# Fitting a helical minibinder to an AtuA-like ferredoxin fold

How can a pair of helices cover a surface where greasy and aromatic side chains lie among amides and charges of both signs? That is the problem posed by this site on an AtuA-like ferredoxin-fold domain-containing protein, built from β-strands and an adjoining loop. Burying nonpolar surface is generally favorable, but polar groups stripped of water need new partners. All structures and binding effects described here are computed predictions, not experimental measurements.

Target sequence: MKVQLQHLAHARSGDKGDIANIAVFAYEPEFYPLLKAQLTAERFKAFYQGAITGQVLRYEVDNLDALNFVCHGALGGGVSRSLCLDNYGKALSAAVLGFEVALPEAWFDKLRGRHLLTRQERP

Starting binder sequence: SKERLMAELEREALALAKQFEAGEISEDEYIRKIKRLIERFYKLSPIEILEALMMVVASISMEETGKVLFEAANEVFKRRQ

This is the structural model for those sequences.
């Protein structure tokens, strides 16, 4: 089955200049290996469809079941400048929760917010 | 306050990271000092520590500096389990 990341993890964000930091925390330890395998730096950058123009670096903190993404060239010019949205980092962390993750259907009962799954996401 | 402690951790960790990038301390020294620093902030949760350290990575220039920083933090979190 495929589900949105929001059912497996939460995200926190920060930013400084044109750099955005996004941390993804798995809700359960058994979700973390799936996130490590599927939420690569390359797929993270591609998910944003060009909103991140620079390098994306992924750092793993295995003892917290966490993946940290440092994103260079995120809407170029920083949070408080011109055409950027206020709270730009928060917009990026909210959006990534829509990233689709493939998982075994047997995991349905472990998912957070599973009552919000679409008909296509339900087993 | 936790915000003040997080800002203090960020400031001190950034100083160590910049010393490492400038070649003023070795990688082994950087790891040792970062671990000791994180242990002093025992009133912060692991998530709060991680949040402060993420702000450091926004201010460094070398990928290795960030990698070593999070590896050192991960080792401290292992011991807190």

The 81-residue binder meets the target mainly through helices 3 and 4. Every change is made in the binder, and each mutant is compared with the parent sequence, meaning the best design up to that point.

## E63D

Q: Binder E63, in helix 4, rests against target L57. Is there any binding penalty from E63D?

A: Yes, a penalty is predicted, and no reliable bound arrangement emerges. Aspartate keeps the charge but is one methylene shorter, so reach may matter here. The parent sequence keeps E63.

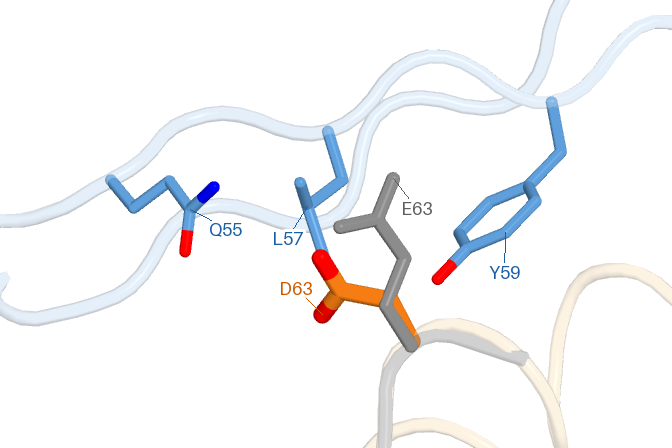
Binder change E63D, with the old side chain in gray, the new one in orange and target Q55, L57 and Y59 in blue. Here and below, any dashes link polar atoms that lie close in one sampled model; the description keeps to bonds found in a majority of the models.

## A58L/N74D

Q: Binder A58, in helix 3, touches target K16 and I19. Binder N74, in helix 4, lies against target V61 and N63 and hydrogen-bonds to the D62–N63 loop. Does A58L/N74D help or hurt?

A: It helps predicted binding, and this mutant becomes the parent sequence. L58 adds contacts with target D15 and N21, plausibly filling space that alanine leaves open. D74 keeps the loop hydrogen bonds, although its charge sits near target D62. This mutant alone cannot apportion the credit.

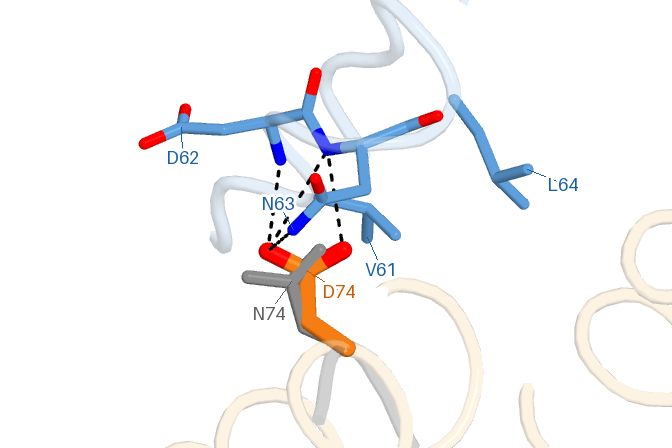
Binder change N74D beside target V61, D62, N63 and L64.

## S59I/E63R

Q: Binder S59, in helix 3, hydrogen-bonds to target K16, while binder E63 touches target L57. Does S59I/E63R make the association less stable?

A: Yes, the modelled association becomes much less stable, with no dependable placement of the binder. Isoleucine removes a hydroxyl and arginine reverses a charge, and either could be responsible. Neither is kept.

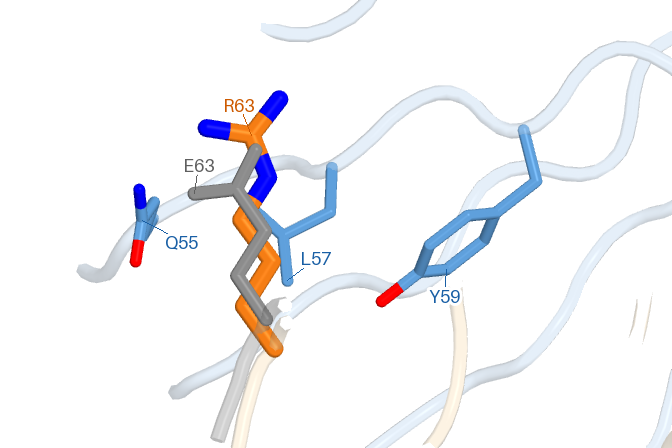
Binder change E63R near target Q55, L57 and Y59.

## M54F/D74L

Q: Binder M54, in helix 3, lies over target N21 and A23, and binder D74 hydrogen-bonds to the target loop. Is M54F/D74L likely to gain or lose affinity?

A: It is predicted to lose a great deal and is set aside. Its bound geometry is uncertain. A rigid ring may fit poorly where methionine can bend, and leucine's side chain cannot form hydrogen bonds, but the two effects are not separated.

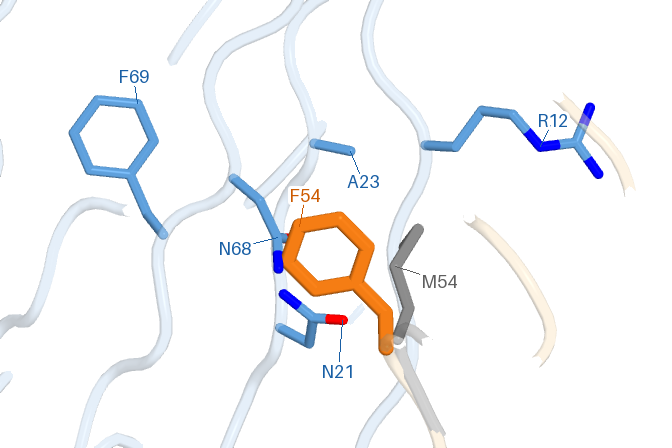
Binder change M54F, overlaid on the parent sequence's pose, near target R12, N21, A23 and N68.

## K78T

Q: Binder K78, in helix 4, leans on target N63. Is binding tighter or looser after K78T?

A: Looser, by prediction, so K78 stays. T78 trades that packing for a hydrogen bond to target N63, which perhaps does not repay the loss of a long, helix-friendly side chain.

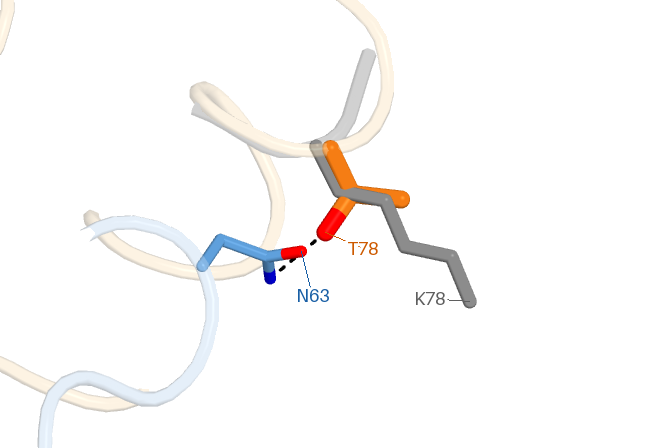
Binder change K78T beside target N63.

## P46N

Q: Binder P46, early in helix 3, contacts target L64. Does P46N carry any binding penalty?

A: None; the prediction is a bonus, and N46 joins the parent sequence. It still touches target L64, while binder I47 regains a contact with target F25 that was lost with A58L/N74D. Removing proline's constraint may let this end of the helix settle better.

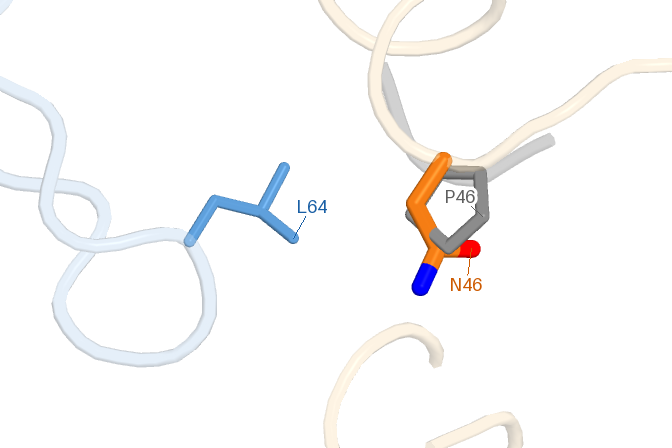
Binder change P46N beside target L64.

## D74Y

Q: Binder D74 touches target V61 and hydrogen-bonds to target N63 and the backbone of D62 and N63. Does D74Y help or hurt?

A: It hurts predicted binding badly, leaving no trustworthy model of the complex. Tyrosine is probably too bulky for a place where a short polar group meets the loop backbone. D74 remains.

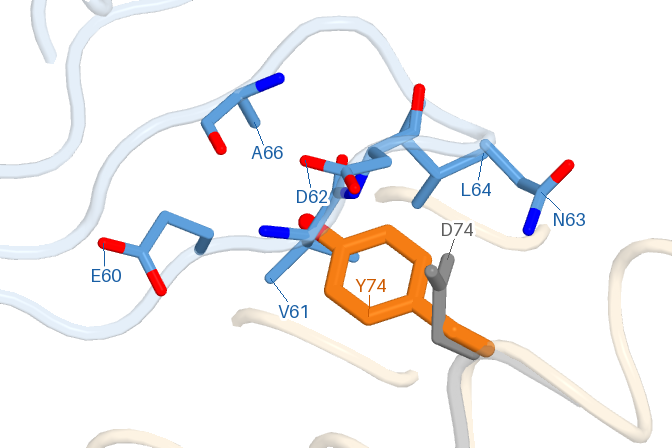
Binder change D74Y, overlaid on the parent sequence's pose, near target V61, D62, N63 and L64.

## L50M/K78R

Q: Binder L50, in helix 3, nestles among target F25, V61 and L64, and binder K78 touches target N63. Does L50M/K78R destabilize the association?

A: No, computed stability is about the same, and the parent sequence is unchanged. M50 keeps leucine's partners and also reaches target N68, while R78 still meets target N63. Both changes preserve general side-chain character, which may explain the tolerance.

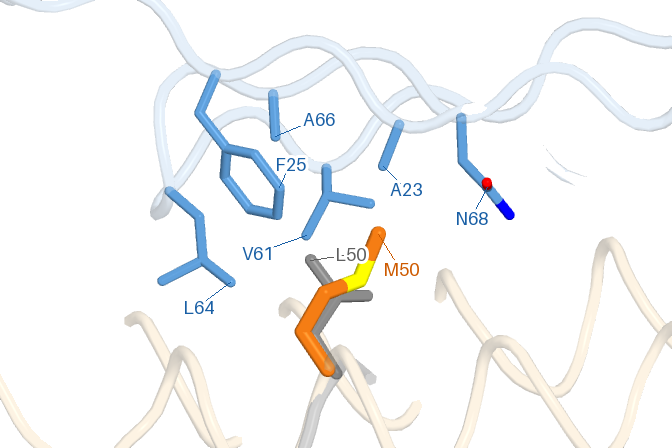
Binder change L50M among target F25, V61, L64 and N68.

## L50V/K78R

Q: Here valine replaces binder L50 against target F25, V61 and L64, and arginine again replaces binder K78 beside target N63. Is affinity likely to rise or fall?

A: It is expected to fall sharply, and the mutant is dropped. R78 holds its contact, but V50 only grazes leucine's partners. The previous mutant also carries K78R, so the difference points to valine, which is probably too short for this patch.

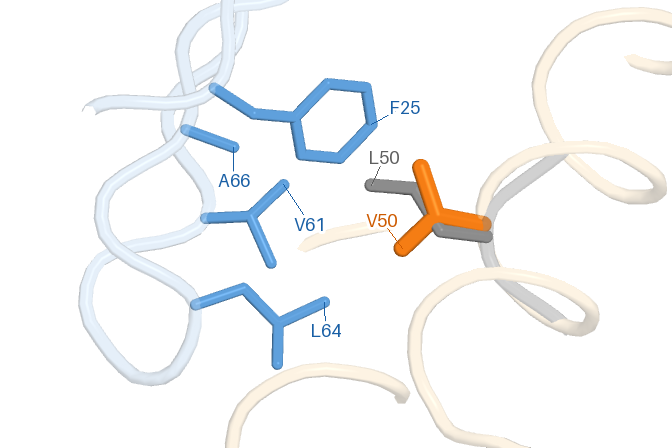
Binder change L50V among target F25, V61, L64 and A66.

## L58S

Q: Binder L58 covers target D15, K16, I19 and N21. Does L58S make binding tighter or looser?

A: Modelled binding is looser, so L58 stays. S58 still touches target K16 and I19 and hydrogen-bonds to N21, but loses D15. Elsewhere, binder E10 gains a salt bridge with target K16, and binder M54 reaches target I22 and N68. These additions apparently cannot replace leucine's nonpolar bulk.

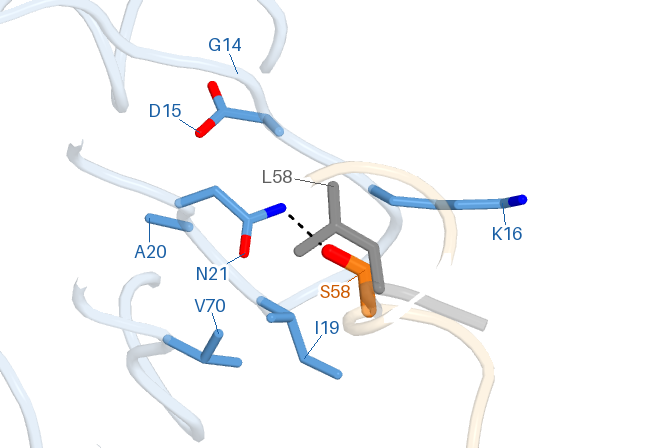
Binder change L58S near target D15, K16, I19 and N21.

## M54Q/E63M

Q: Binder M54 contacts target N21 and A23, and binder E63 contacts target L57. Is there any binding penalty from M54Q/E63M?

A: Yes, a large predicted penalty, and neither change is kept. Q54 leaves methionine's partners for target N68. M63 retains target L57 and adds a backbone hydrogen bond to target Y59. Lost nonpolar packing at binder position 54 or lost charge at 63 could each contribute.

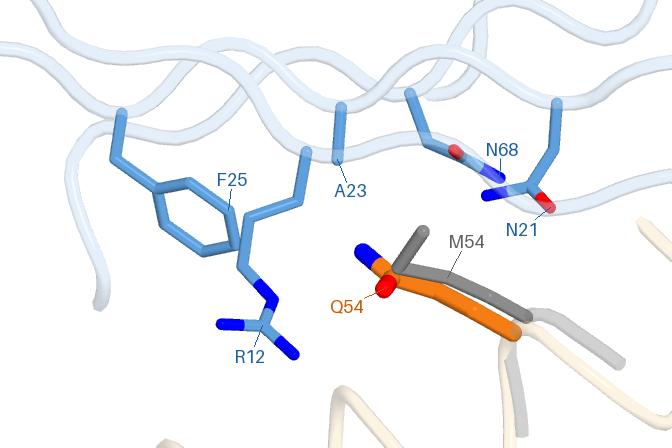
Binder change M54Q near target N21, A23 and N68.

## F70V

Q: Binder F70, in helix 4, sits against target Y59. Does F70V help or hurt?

A: It greatly hurts computed binding, so F70 remains. V70 loses target Y59 and only brushes V61. Binder V57 also loses target V70, although binder M54 gains target N68. The aromatic ring probably spans a gap that valine cannot.

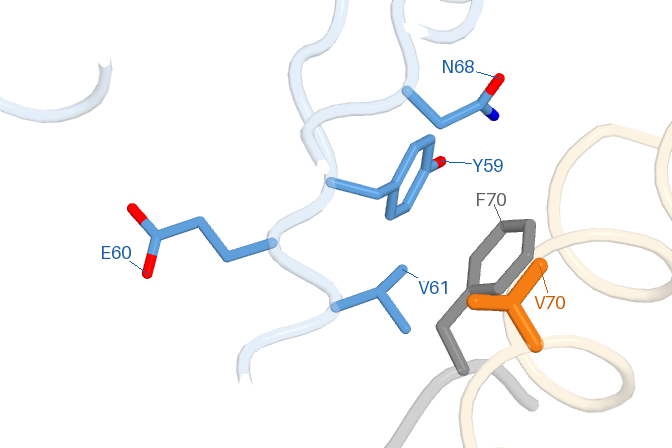
Binder change F70V near target Y59, E60, V61 and N68.

## D74N

Q: Binder D74 hydrogen-bonds to the target loop, close to the negative charge of target D62. Does restoring the starting asparagine make the association less stable?

A: Yes, it is predicted to be less stable, and D74 is retained. N74 keeps the hydrogen bonds, adds one through its backbone to target N63 and removes the like-charge pairing, so the contacts do not explain the loss. The reversal suggests that aspartate contributes to the gain from A58L/N74D.

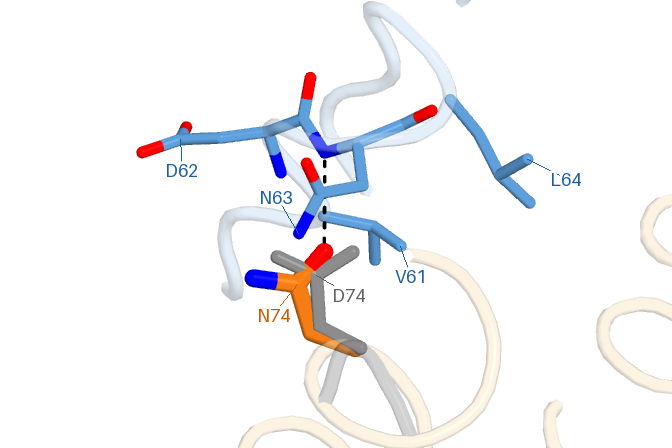
Binder change D74N beside target V61, D62, N63 and L64.

## I47N

Q: Binder I47, in helix 3, rests on target F25. Is the I47N mutant likely to gain or lose affinity?

A: A heavy loss is predicted, and the binder cannot be placed with confidence. A polar amide is presumably a poor substitute for hydrocarbon against that aromatic ring. I47 stays.

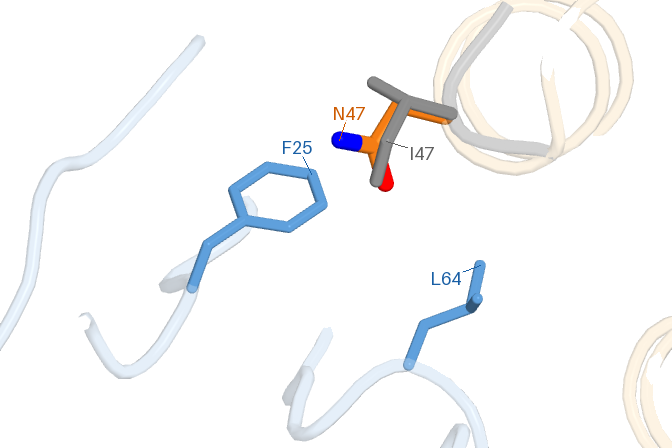
Binder change I47N, overlaid on the parent sequence's pose, near target F25 and L64.

## L58Q

Q: Glutamine replaces binder L58, which lies against target D15, K16, I19 and N21. Is binding tighter or looser?

A: Looser in the prediction, so leucine is kept. Q58 touches target I19 and N21 and hydrogen-bonds to the I19 backbone, but loses D15 and K16. Binder M54 picks up target N68. As with serine, a new hydrogen bond seems worth less here than broad nonpolar coverage.

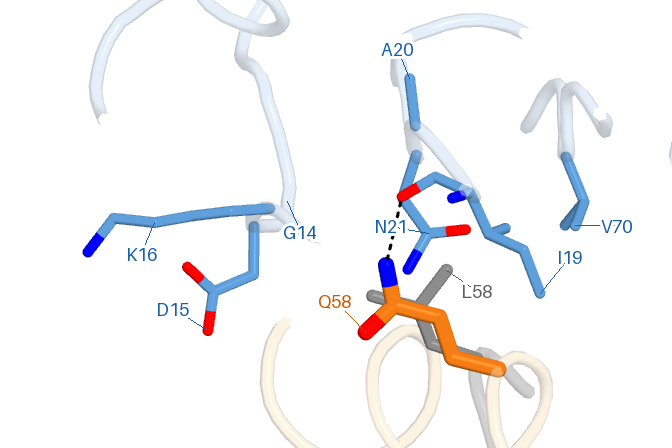
Binder change L58Q near target D15, K16, I19 and N21.

## V57T

Q: Binder V57, in helix 3, touches target V70. Does V57T bring any binding penalty?

A: No, it brings a computed bonus, and T57 enters the parent sequence. Threonine itself only skims target Y59, N68 and V70. Around it, binder L58 gains target A20, binder E63 makes a backbone hydrogen bond to target Y59, and binder M54 exchanges target N21 for N68. The benefit may therefore come indirectly, from how the neighbors settle.

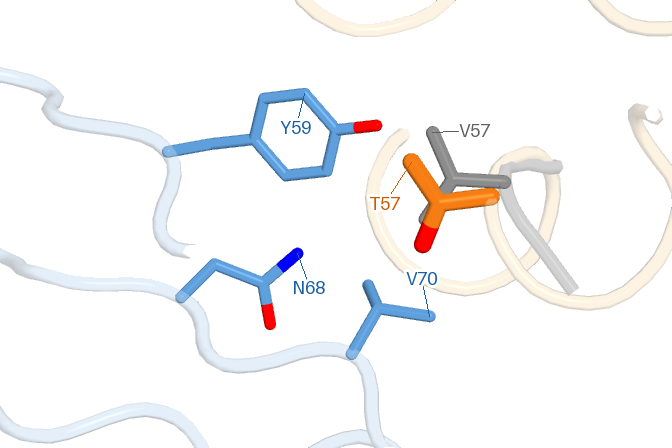
Binder change V57T near target Y59, N68 and V70.

## L50W

Q: Binder L50 occupies the patch formed by target F25, V61 and L64. Does L50W help or hurt?

A: It severely hurts modelled binding and is not kept. W50 retains target F25 and L64 and reaches A23, but loses V61, while binder N46 loses target L64. Tryptophan appears too large for a space that valine underfills.

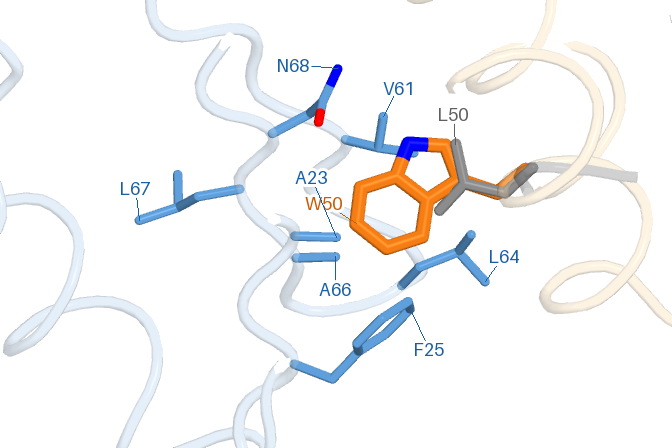
Binder change L50W among target A23, F25, V61 and L64.

## E51D

Q: Binder E51, in helix 3, forms a salt bridge with target R12. Does E51D make the association less stable?

A: No, predicted stability is about the same. D51 preserves the salt bridge, perhaps because the flexible arginine accommodates a shorter partner. The parent sequence keeps E51.

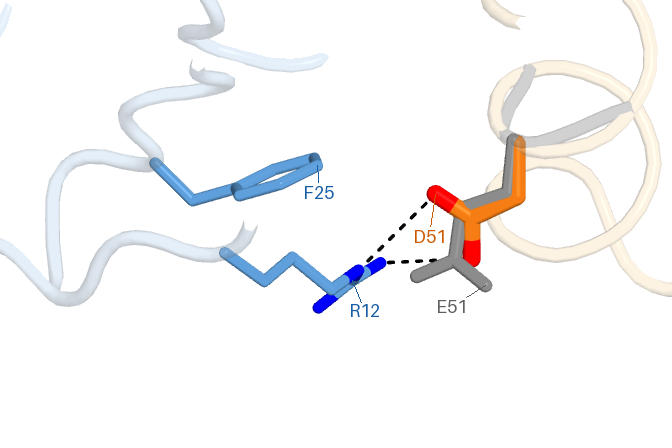
Binder change E51D near target R12 and F25.

## P46N/V57T/A58L/N74D

The best design overall carries these four changes. It is predicted to bind far better than the starting design, and its interface is modelled with confidence.

Final binder sequence: SKERLMAELEREALALAKQFEAGEISEDEYIRKIKRLIERFYKLSNIEILEALMMVTLSISMEETGKVLFEAADEVFKRRQ

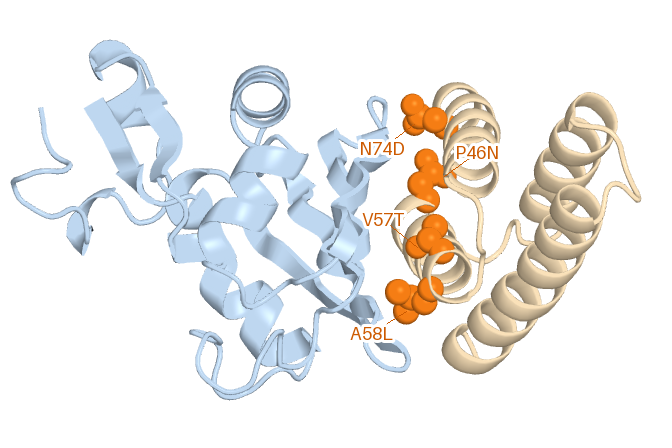
The whole final complex, with the target in pale blue, the binder in pale orange and the side chains that differ from the start as orange spheres.

## What this target wants from a binder

The predictions favor well-sized nonpolar side chains across the target's strands: binder I47 on target F25, leucine or possibly methionine at binder position 50 among target F25, V61 and L64, binder L58 around target K16 and I19, and binder F70 against target Y59 and V61. Binder M54 and F77 extend this surface, although M54 is changed only in pairs and F77 is untested.

At the target's D62–N63 loop, they favor a short hydrogen-bonding residue at binder position 74, with aspartate ahead of asparagine, and a long side chain such as lysine at 78. Either acid at binder position 51 serves target R12. Binder N46 and T57 are preferred to the starting residues, possibly through effects on their neighbors. Binder E63 is worth keeping beside target L57, as is, on weaker evidence, binder S59 beside target K16.

In the binder, the predictions argue against the polar replacements tried at 47 and 58, valine or tryptophan at 50, a bulky ring at 74, and shorter side chains at 63, 70 or 78. They also caution against giving up good packing for an extra hydrogen bond.